Biochemist: This site on an aspartyl protease from Chloroflexota mixes greasy side chains with charged ones and glycine-rich loops. How does a nanobody cover the hydrophobic parts while giving the polar groups partners?

Target sequence: MEPGAMGFVHVNIRLSNPSEPDRAEEVNVLVDTGATLSVFPSGLLDRLGIQRTGQRRLRGFGGVIMRATGTVNLTYGGEVAGVTAVFGEDSDPTVMGVTALESLGFNVNPVAGGLDRVEMLI

Starting nanobody: QVQLQESGGGLVQAGGSLRLSCAASGTISRFFLMGWYRQAPGKERELVAGIYYDGSTKYADSVKSRFTISRDNAKNTVYLQMNSLKPEDTAVYYCAAQRGHLSDDEYWGQGTQVTVSS

Predicted starting complex, target first:
Amino acid sequence: MEPGAMGFVHVNIRLSNPSEPDRAEEVNVLVDTGATLSVFPSGLLDRLGIQRTGQRRLRGFGGVIMRATGTVNLTYGGEVAGVTAVFGEDSDPTVMGVTALESLGFNVNPVAGGLDRVEMLI
Amino acid sequence: QVQLQESGGGLVQAGGSLRLSCAASGTISRFFLMGWYRQAPGKERELVAGIYYDGSTKYADSVKSRFTISRDNAKNTVYLQMNSLKPEDTAVYYCAAQRGHLSDDEYWGQGTQVTVSS
Repeated sequence: MEPGAMGFVHVNIRLSNPSEPDRAEEVNVLVDTGATLSVFPSGLLDRLGIQRTGQRRLRGFGGVIMRATGTVNLTYGGEVAGVTAVFGEDSDPTVMGVTALESLGFNVNPVAGGLDRVEMLI
Repeated sequence: QVQLQESGGGLVQAGGSLRLSCAASGTISRFFLMGWYRQAPGKERELVAGIYYDGSTKYADSVKSRFTISRDNAKNTVYLQMNSLKPEDTAVYYCAAQRGHLSDDEYWGQGTQVTVSS
């Protein structure tokens, strides 16, 4: 196993309910630059009170599947972003996708095994 | 730019074994998920086995305990060891890869024929 060698890094983030900010949990996630949407365990999202407000056709390994989605706040490095997340089933790993990464303003640093803030120069 | 090339298919008697290989070439050196599907004539393509970025594996119930998926990261290649083959395993076997979890970025090989005679 070559951790951090190919754009796959793990970080800890805080998930919270946008309507109830005190309902929050820390979670270790794979930063998955190949995935558009973040996927979190349904049990975790349910504990946070995240509502299933949509669903999405997605490509699982085995064909097209349907998953529920909802809105959750992610916090990392002092930045907060509200994103659409997939309610993951038991077979789904916990991942932070590209939309979350970009909304938080970070890039992957595979050498250091973490995330670098994208600086705003203007 | 990813190209998947399967090899190792062929004709084998029931009870026999085959080892399929899938070599990935191109600019992506690691996939979130790689694995094998198969499609018999007149049937839908079905999952056989997959291996995730962290080495964990998944198998269809029909091949569990008989098939083993593995990966050589240095060669960017996945293997499917197929033991105790049955005539119902006869199909075209396709290598597939996903760049990210639940990603539309998926790649497919051209397929390799496995024929199991009784």

Structural biologist: We can follow that through substitutions in the nanobody, numbering each chain sequentially. All structures and binding changes here are computational predictions, not observations. Each mutant is compared with the template, the best design up to that point.

Biochemist: What happens with glycine 50 to phenylalanine plus leucine 102 to histidine?

Structural biologist: Gly50 in CDR2 grazes the target's Phe61, while Leu102 in CDR3 rests against the target's Leu58. The mutant ranks far lower. It has no reliable placement on the target, and either substitution could be responsible.

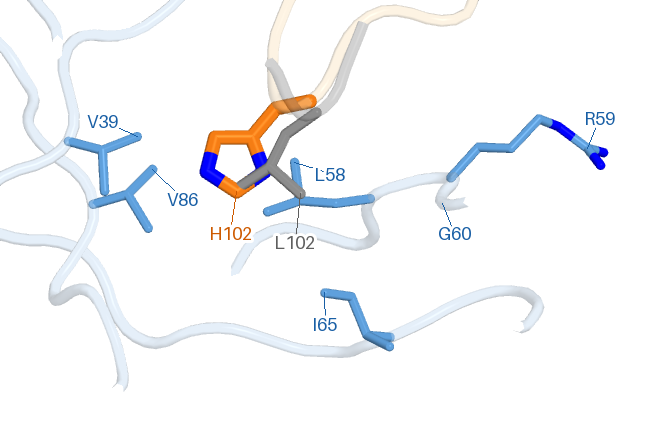
Leucine 102 to histidine near the target's Val39, Leu58 and Ile65, with the old side chain gray, the new one orange and target residues blue. Each close-up shows one of several predicted models, with close polar atoms joined by dashes; some don't hold up in repeat predictions, and the text doesn't count them.

Biochemist: And serine 29 to glycine with leucine 102 to tyrosine?

Structural biologist: Ser29 in CDR1 has no consistent contact, and Leu102 has the target's Leu58. This one ranks about level, so the template stays. Gly29 finds no partner, but Tyr102 meets the target's Val39, Leu58, Gly60, Ile65 and Asp92, hydrogen-bonding to Arg67 and Asp92. Nanobody residues Arg99 and His101 give up some contact, which may offset those gains.

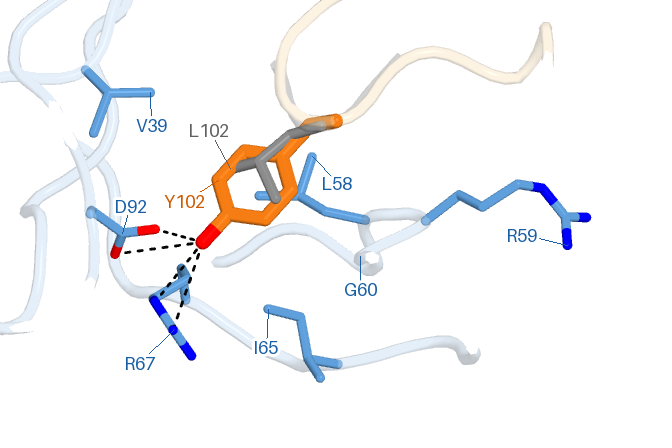
Leucine 102 to tyrosine among the target's Leu58, Ile65, Arg67 and Asp92.

Biochemist: What about tyrosine 53 to leucine and arginine 99 to tyrosine?

Structural biologist: Tyr53 in CDR2 hydrogen-bonds to the target's His10 and leans on its Leu30. Arg99 in CDR3 lies against the target's Gly34. The mutant scores below the template, with its position uncertain. Leucine cannot make that hydrogen bond, though the change at 99 may also matter.

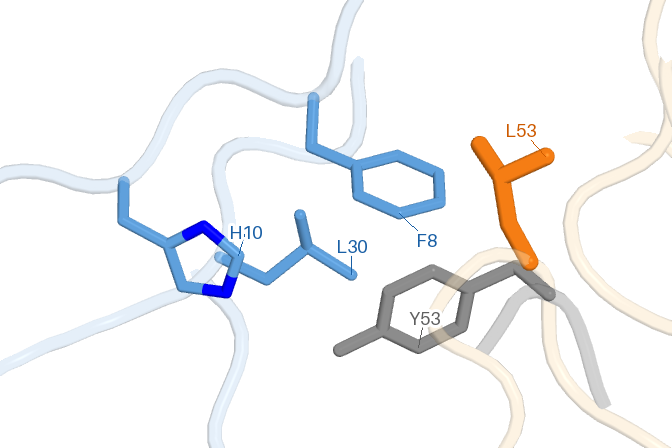
Tyrosine 53 to leucine beside the target's Phe8, His10 and Leu30.

Biochemist: How does serine 29 to leucine fare with glycine 35 to lysine?

Structural biologist: In CDR1, Ser29 lacks a regular partner and Gly35 just brushes the target's Phe61. Predicted binding is weaker, and no dependable arrangement emerges. A long, charged side chain might crowd Phe61, but its effect is not isolated.

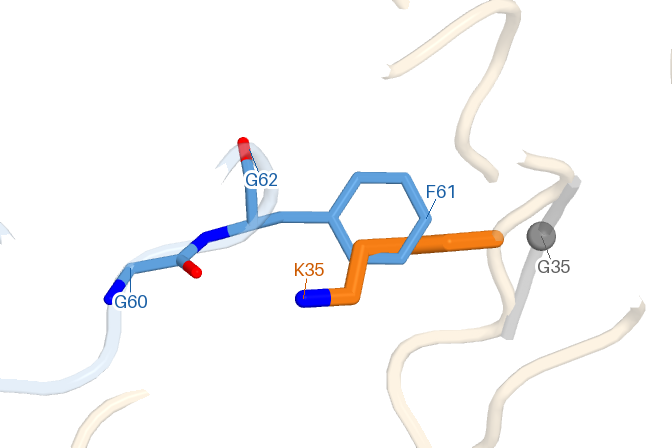
Glycine 35 to lysine, overlaid on the template's pose, near the target's Gly60, Phe61 and Gly62.

Biochemist: Take serine 29 to phenylalanine with glycine 100 to arginine.

Structural biologist: Ser29 again has no partner, while Gly100 in CDR3 skims the target's Asp32, Gly34 and Ala35. The modelled interface deteriorates, leaving the contacts unclear. Arginine might seem to suit an aspartate, but there may be too little room, and Phe29 could contribute too.

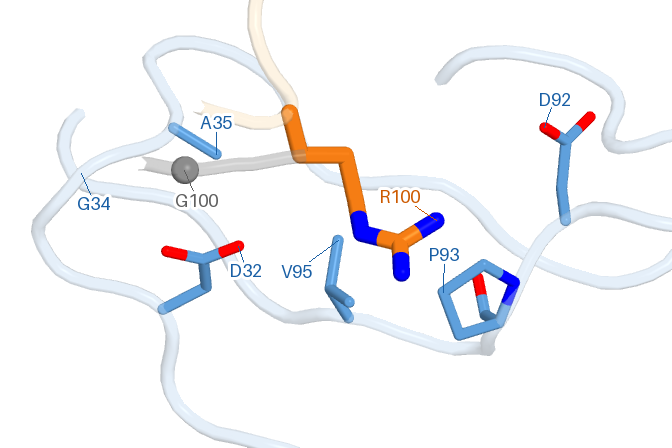
Glycine 100 to arginine, overlaid on the template's pose, near the target's Asp32, Gly34 and Ala35.

Biochemist: What does histidine 101 to valine do alone?

Structural biologist: His101 in CDR3 nestles against the target's Val39, Asp92, Pro93 and Val95. It hydrogen-bonds to Asp92 and, through its backbone, to the target's Asp32. The mutant ranks lower and cannot be placed with confidence. Valine is shorter and has no polar side-chain atoms, so it probably cannot serve both the greasy residues and the carboxylate.

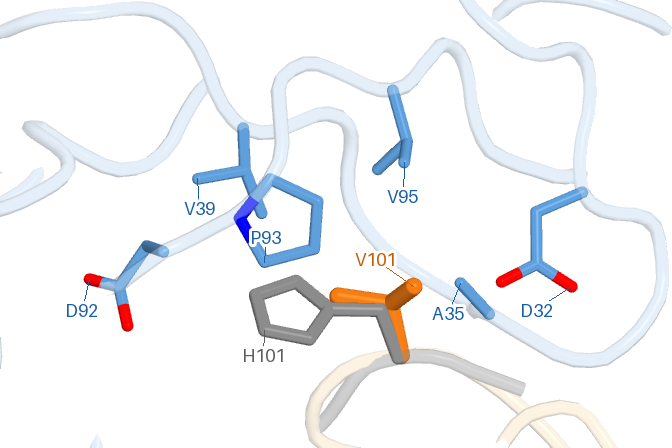
Histidine 101 to valine among the target's Val39, Asp92, Pro93 and Val95.

Biochemist: And glycine 100 to serine?

Structural biologist: Gly100 makes only glancing contact with the target's Asp32, Gly34 and Ala35. The mutant is predicted to bind more weakly, in no well-defined orientation. Even a small side chain may be too much, or the loop may need a backbone shape that glycine adopts most easily.

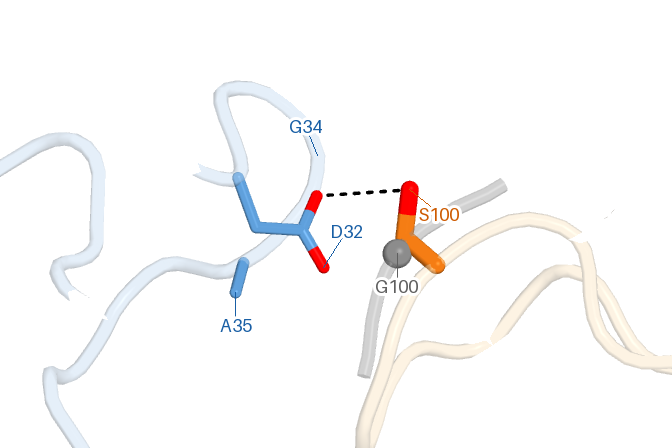
Glycine 100 to serine beside the target's Asp32, Gly34 and Ala35.

Biochemist: What about leucine 102 to histidine by itself?

Structural biologist: Leu102 sits against the target's Leu58. The mutant scores far below the template, without a trustworthy pose, so histidine suffices for a loss like that in the earlier pair. Since tyrosine is tolerated, ring size is an unlikely cause. Histidine may be too polar for this patch and too short to reach tyrosine's hydrogen-bond partners.

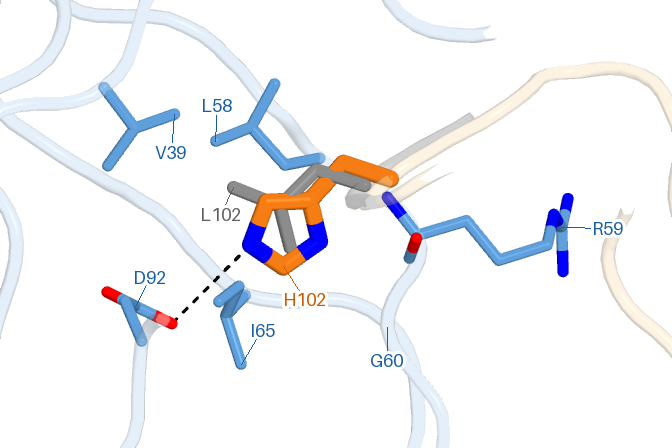
Leucine 102 to histidine near the target's Val39, Leu58, Ile65 and Asp92.

Biochemist: How about tyrosine 52 to leucine with serine 103 to asparagine?

Structural biologist: Tyr52 in CDR2 has no lasting contact in this template. Ser103 in CDR3 hydrogen-bonds to the backbone of the target's Gly34. The pair ranks lower, and its placement is unresolved. Asparagine may fit that bond less well, though Leu52 cannot be excluded.

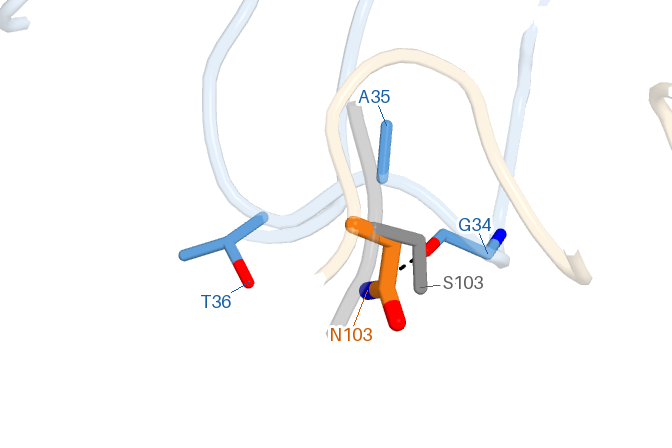
Serine 103 to asparagine beside the target's Gly34, Ala35 and Thr36.

Biochemist: And glycine 100 to tyrosine?

Structural biologist: Here too, Gly100 lightly touches the target's loop at Asp32, Gly34 and Ala35. The modelled interface deteriorates sharply, with no credible docking. Together with serine and arginine, this suggests a tight spot with little room for a side chain.

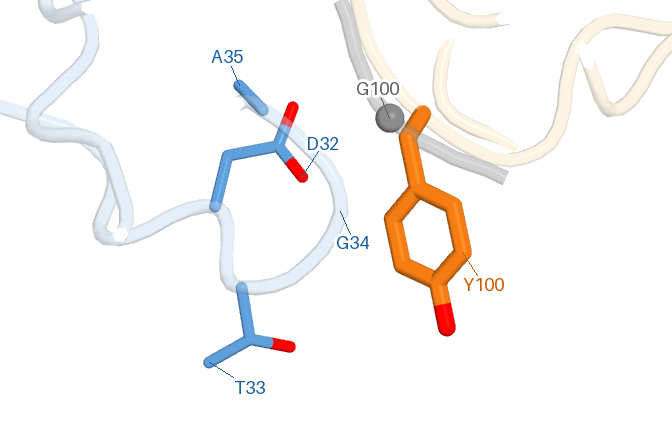
Glycine 100 to tyrosine beside the target's Asp32, Thr33, Gly34 and Ala35.

Biochemist: What comes of arginine 30 to lysine and glutamate 106 to glutamine?

Structural biologist: Arg30 in CDR1 lies on the target's Phe8, and Glu106 in CDR3 forms a salt bridge with the target's Arg59. The mutant scores about the same and is not kept. Lys30 meets the target's Met6 instead, while Gln106 touches Arg59 without the charge pairing. The nanobody's Tyr37 loses its hold on the target's Gly62, and His101 loses the target's Val39. That salt bridge appears dispensable.

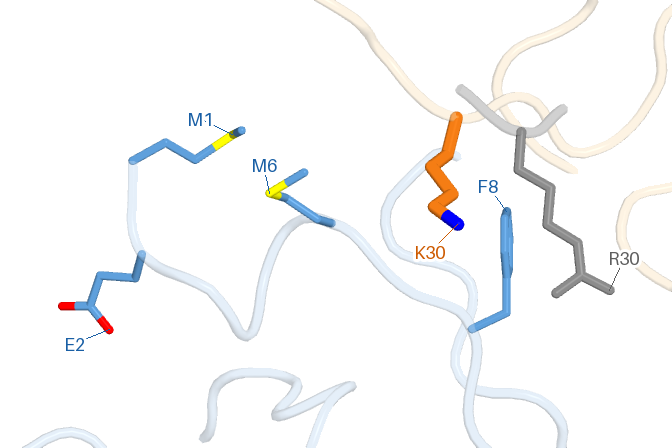
Arginine 30 to lysine near the target's Met6 and Phe8.

Biochemist: What about serine 103 to tyrosine?

Structural biologist: Ser103 supplies the hydrogen bond to the target's Gly34 backbone. Predicted binding is much weaker, and the complex is poorly defined. Tyrosine's hydroxyl sits at the far end of a bulky ring, so the likely trouble is size, which would fit the asparagine mutant too.

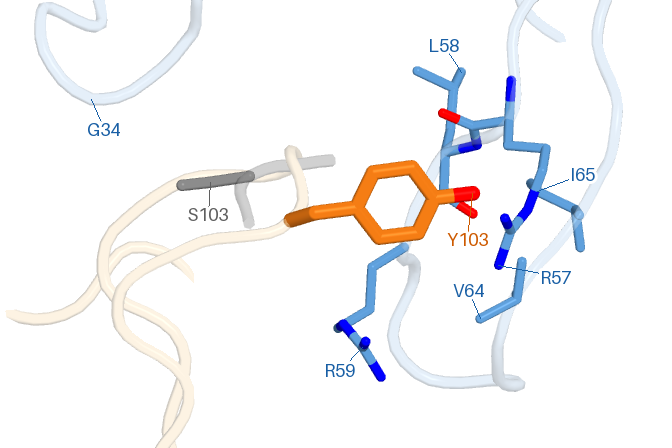
Serine 103 to tyrosine near the target's Gly34, Leu58 and Arg59.

Biochemist: And serine 29 to leucine with arginine 99 to threonine?

Structural biologist: Ser29 has no stable contact, and Arg99 rests on the target's Gly34. This mutant ranks far below the template, with no convincing placement. Short, branched threonine may not cover the same surface, but Leu29 could share the blame.

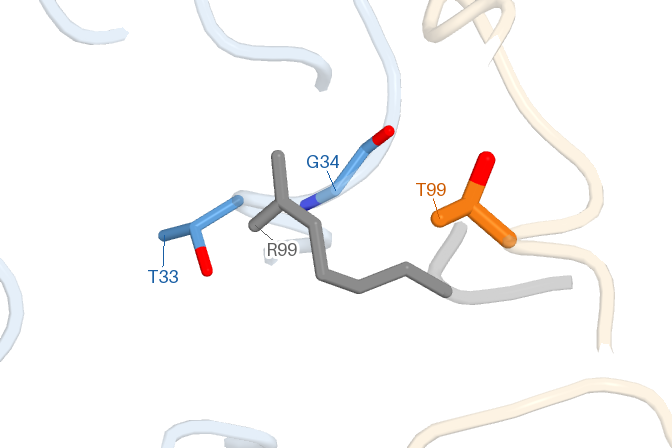
Arginine 99 to threonine, overlaid on the template's pose, near the target's Thr33 and Gly34.

Biochemist: Consider arginine 99 to lysine with leucine 102 to proline.

Structural biologist: The original residues touch the target's Gly34 and Leu58, respectively. The mutant scores below the template, and its contacts cannot be trusted. Lysine keeps the charge, whereas proline constrains the backbone and could distort CDR3, but their effects are not separated.

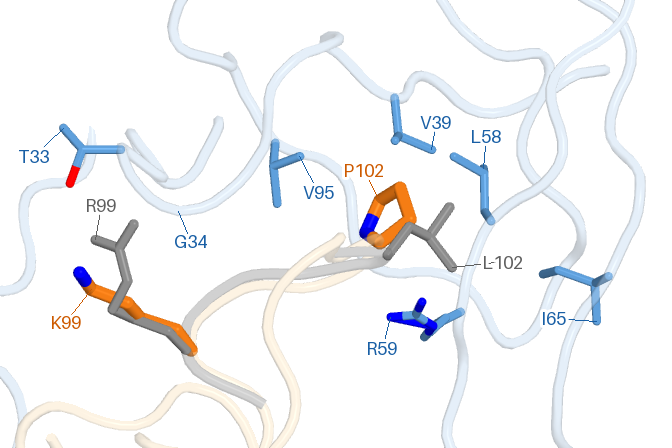
Arginine 99 to lysine and leucine 102 to proline near the target's Gly34, Leu58 and Ile65.

Biochemist: What happens with leucine 33 to threonine and lysine 58 to phenylalanine?

Structural biologist: Leu33 in CDR1 contacts the target's Phe61, while the nanobody's Lys58 in CDR2 has no consistent partner. The modelled interface improves, and this becomes the template. Thr33 and Phe58 both meet Phe61. The nanobody's Phe32 also gains the target's Val95, and Tyr52 gains its Pro93. A more complete enclosure of the Phe61 ring is a plausible reason, though neither substitution can claim the gain alone.

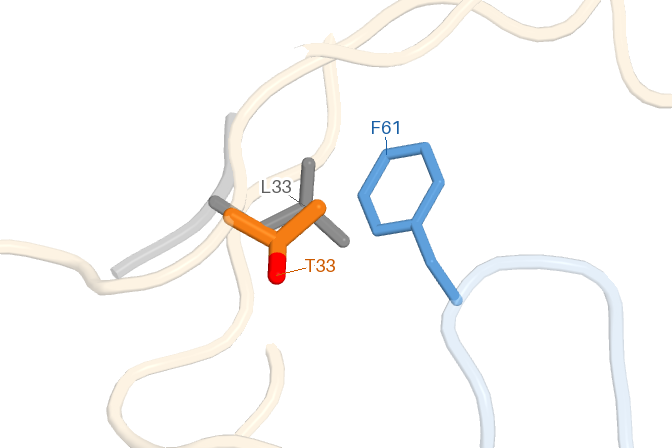
Leucine 33 to threonine beside the target's Phe61.

Biochemist: From there, what about tyrosine 52 to leucine and alanine 97 to valine?

Structural biologist: Tyr52 now lies on the target's Pro93 and hydrogen-bonds to its Ser91 backbone. Ala97 in CDR3 grazes the target's Phe61. Predicted binding is essentially unchanged, so the template stands. Leu52 keeps Pro93 but loses the hydrogen bond, and Val97 remains peripheral. A new bond between the backbones of the nanobody's Ser103 and the target's Arg59 may compensate.

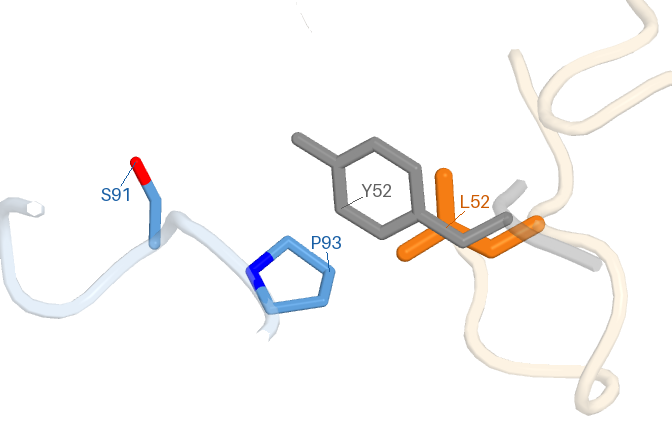
Tyrosine 52 to leucine beside the target's Ser91 and Pro93.

Biochemist: And phenylalanine 32 to valine?

Structural biologist: Phe32 in CDR1 presses against the target's Leu30, Asp32, Pro93 and Val95. The mutant ranks higher and takes over as the template. Val32 only brushes Leu30 and Asp32, while the nanobody's framework residue Asn73 gains contact with the target's Phe8. The contacts do not readily explain the result; perhaps removing the ring lets the nanobody settle more comfortably.

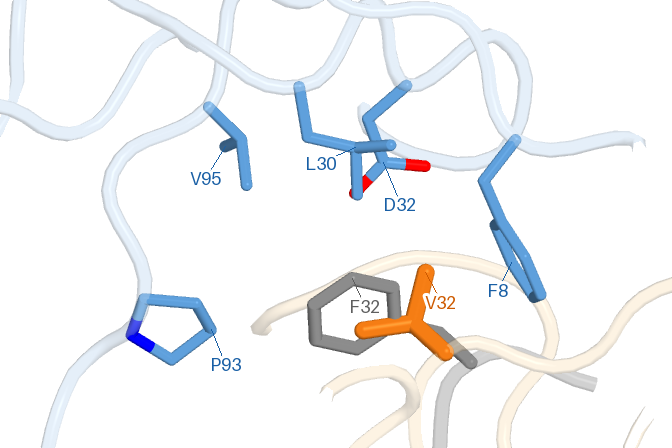
Phenylalanine 32 to valine near the target's Leu30, Asp32, Pro93 and Val95.

Biochemist: How does arginine 30 to serine fare with glutamate 106 to leucine?

Structural biologist: In this template, Arg30 touches the target's Gly7 and Phe8 and hydrogen-bonds to the Gly7 backbone. Glu106 has its salt bridge with the target's Arg59. The mutant is predicted to bind much more tightly, and both substitutions are carried forward. Ser30 keeps Phe8, while Leu106 lies against both Arg59 and the target's Phe61. The nanobody's Leu47 gains the target's Gly62, although Ser103 loses its bond to the target's Gly34. Extra nonpolar cover around Phe61 may outweigh the lost polar bonds, but Ser30 could also contribute.

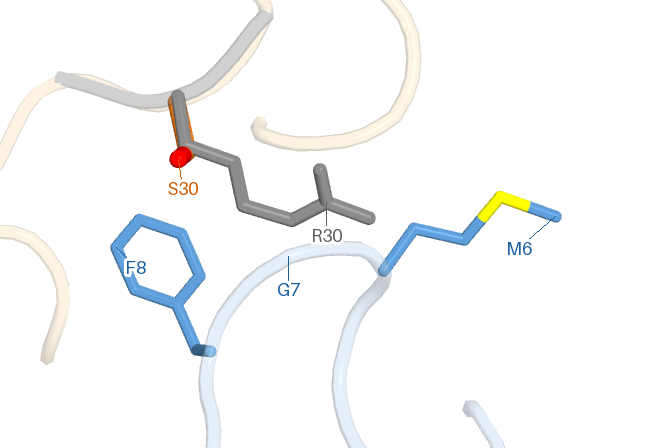
Arginine 30 to serine near the target's Met6, Gly7 and Phe8.

Biochemist: What about threonine 33 to isoleucine with tyrosine 52 to valine?

Structural biologist: Thr33 touches the target's Phe61. Tyr52 rests on the target's Ser91 and Pro93, bonding to the Ser91 backbone. The mutant scores far below the template and is dropped. Ile33 keeps Phe61, but Val52 has no regular contact. The nanobody's Gln98 gains a bond to the Phe61 backbone, while Tyr37, Leu47 and Asn73 lose contact with the target's Phe61, Gly62 and Phe8, respectively. Valine may be too short to reach Pro93, which leucine still manages, or isoleucine may shift the fit around Phe61.

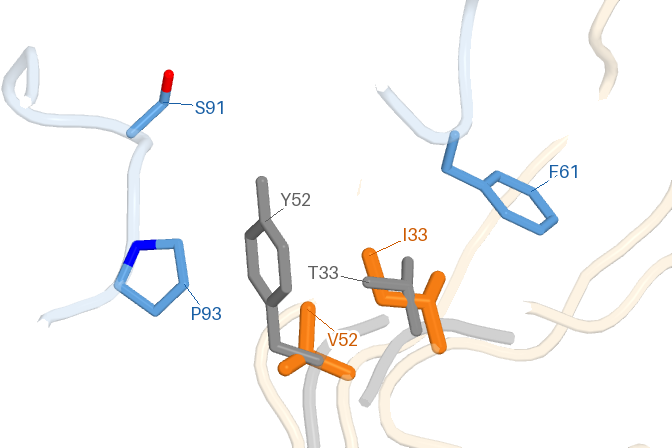
Threonine 33 to isoleucine and tyrosine 52 to valine near the target's Phe61, Ser91 and Pro93.

Biochemist: Which design comes out best overall?

Structural biologist: The one carrying Ser30, Val32, Thr33, Phe58 and Leu106. It ranks far higher than the starting nanobody, and its interface is predicted with confidence.

Final nanobody: QVQLQESGGGLVQAGGSLRLSCAASGTISSFVTMGWYRQAPGKERELVAGIYYDGSTFYADSVKSRFTISRDNAKNTVYLQMNSLKPEDTAVYYCAAQRGHLSDDLYWGQGTQVTVSS

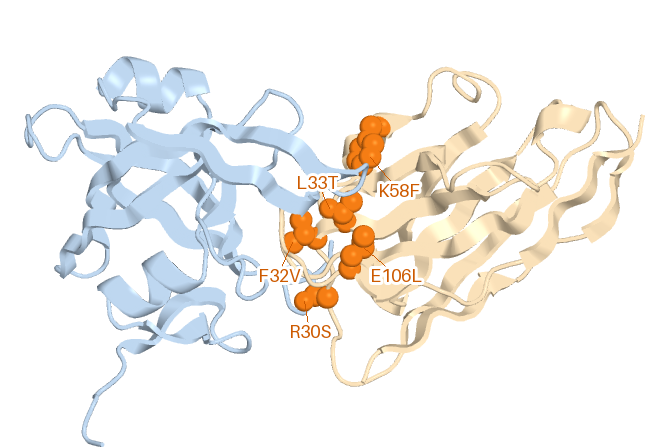
The final complex, with the target pale blue, the nanobody pale orange and side chains that differ from the start as orange spheres.

Biochemist: So what does this target want from a binder?

Structural biologist: The predictions favor enclosing the target's Phe61 with largely nonpolar surface, supplied by the nanobody's Thr33, Tyr37, Leu47, Phe58, Ala96, Gln98 and Leu106. Tyr37 and Gln98 also hydrogen-bond to that stretch of target backbone. The nanobody's Asp104 pairs with the target's Arg59, and a second acid at 106 appears unnecessary.

In CDR3, they favor glycine at 100, histidine at 101 for the target's Asp92 and its greasy neighbors, leucine or tyrosine at 102, and a small serine at 103. Arg99 is safest kept, though it never changes alone. Elsewhere, they favor valine over phenylalanine at 32, a side chain at 52 that reaches the target's Pro93, and Tyr53 bonded to the target's His10, with Ser30 against its Phe8. They argue against side chains at 100, valine at 101, histidine at 102 and bulk at 103.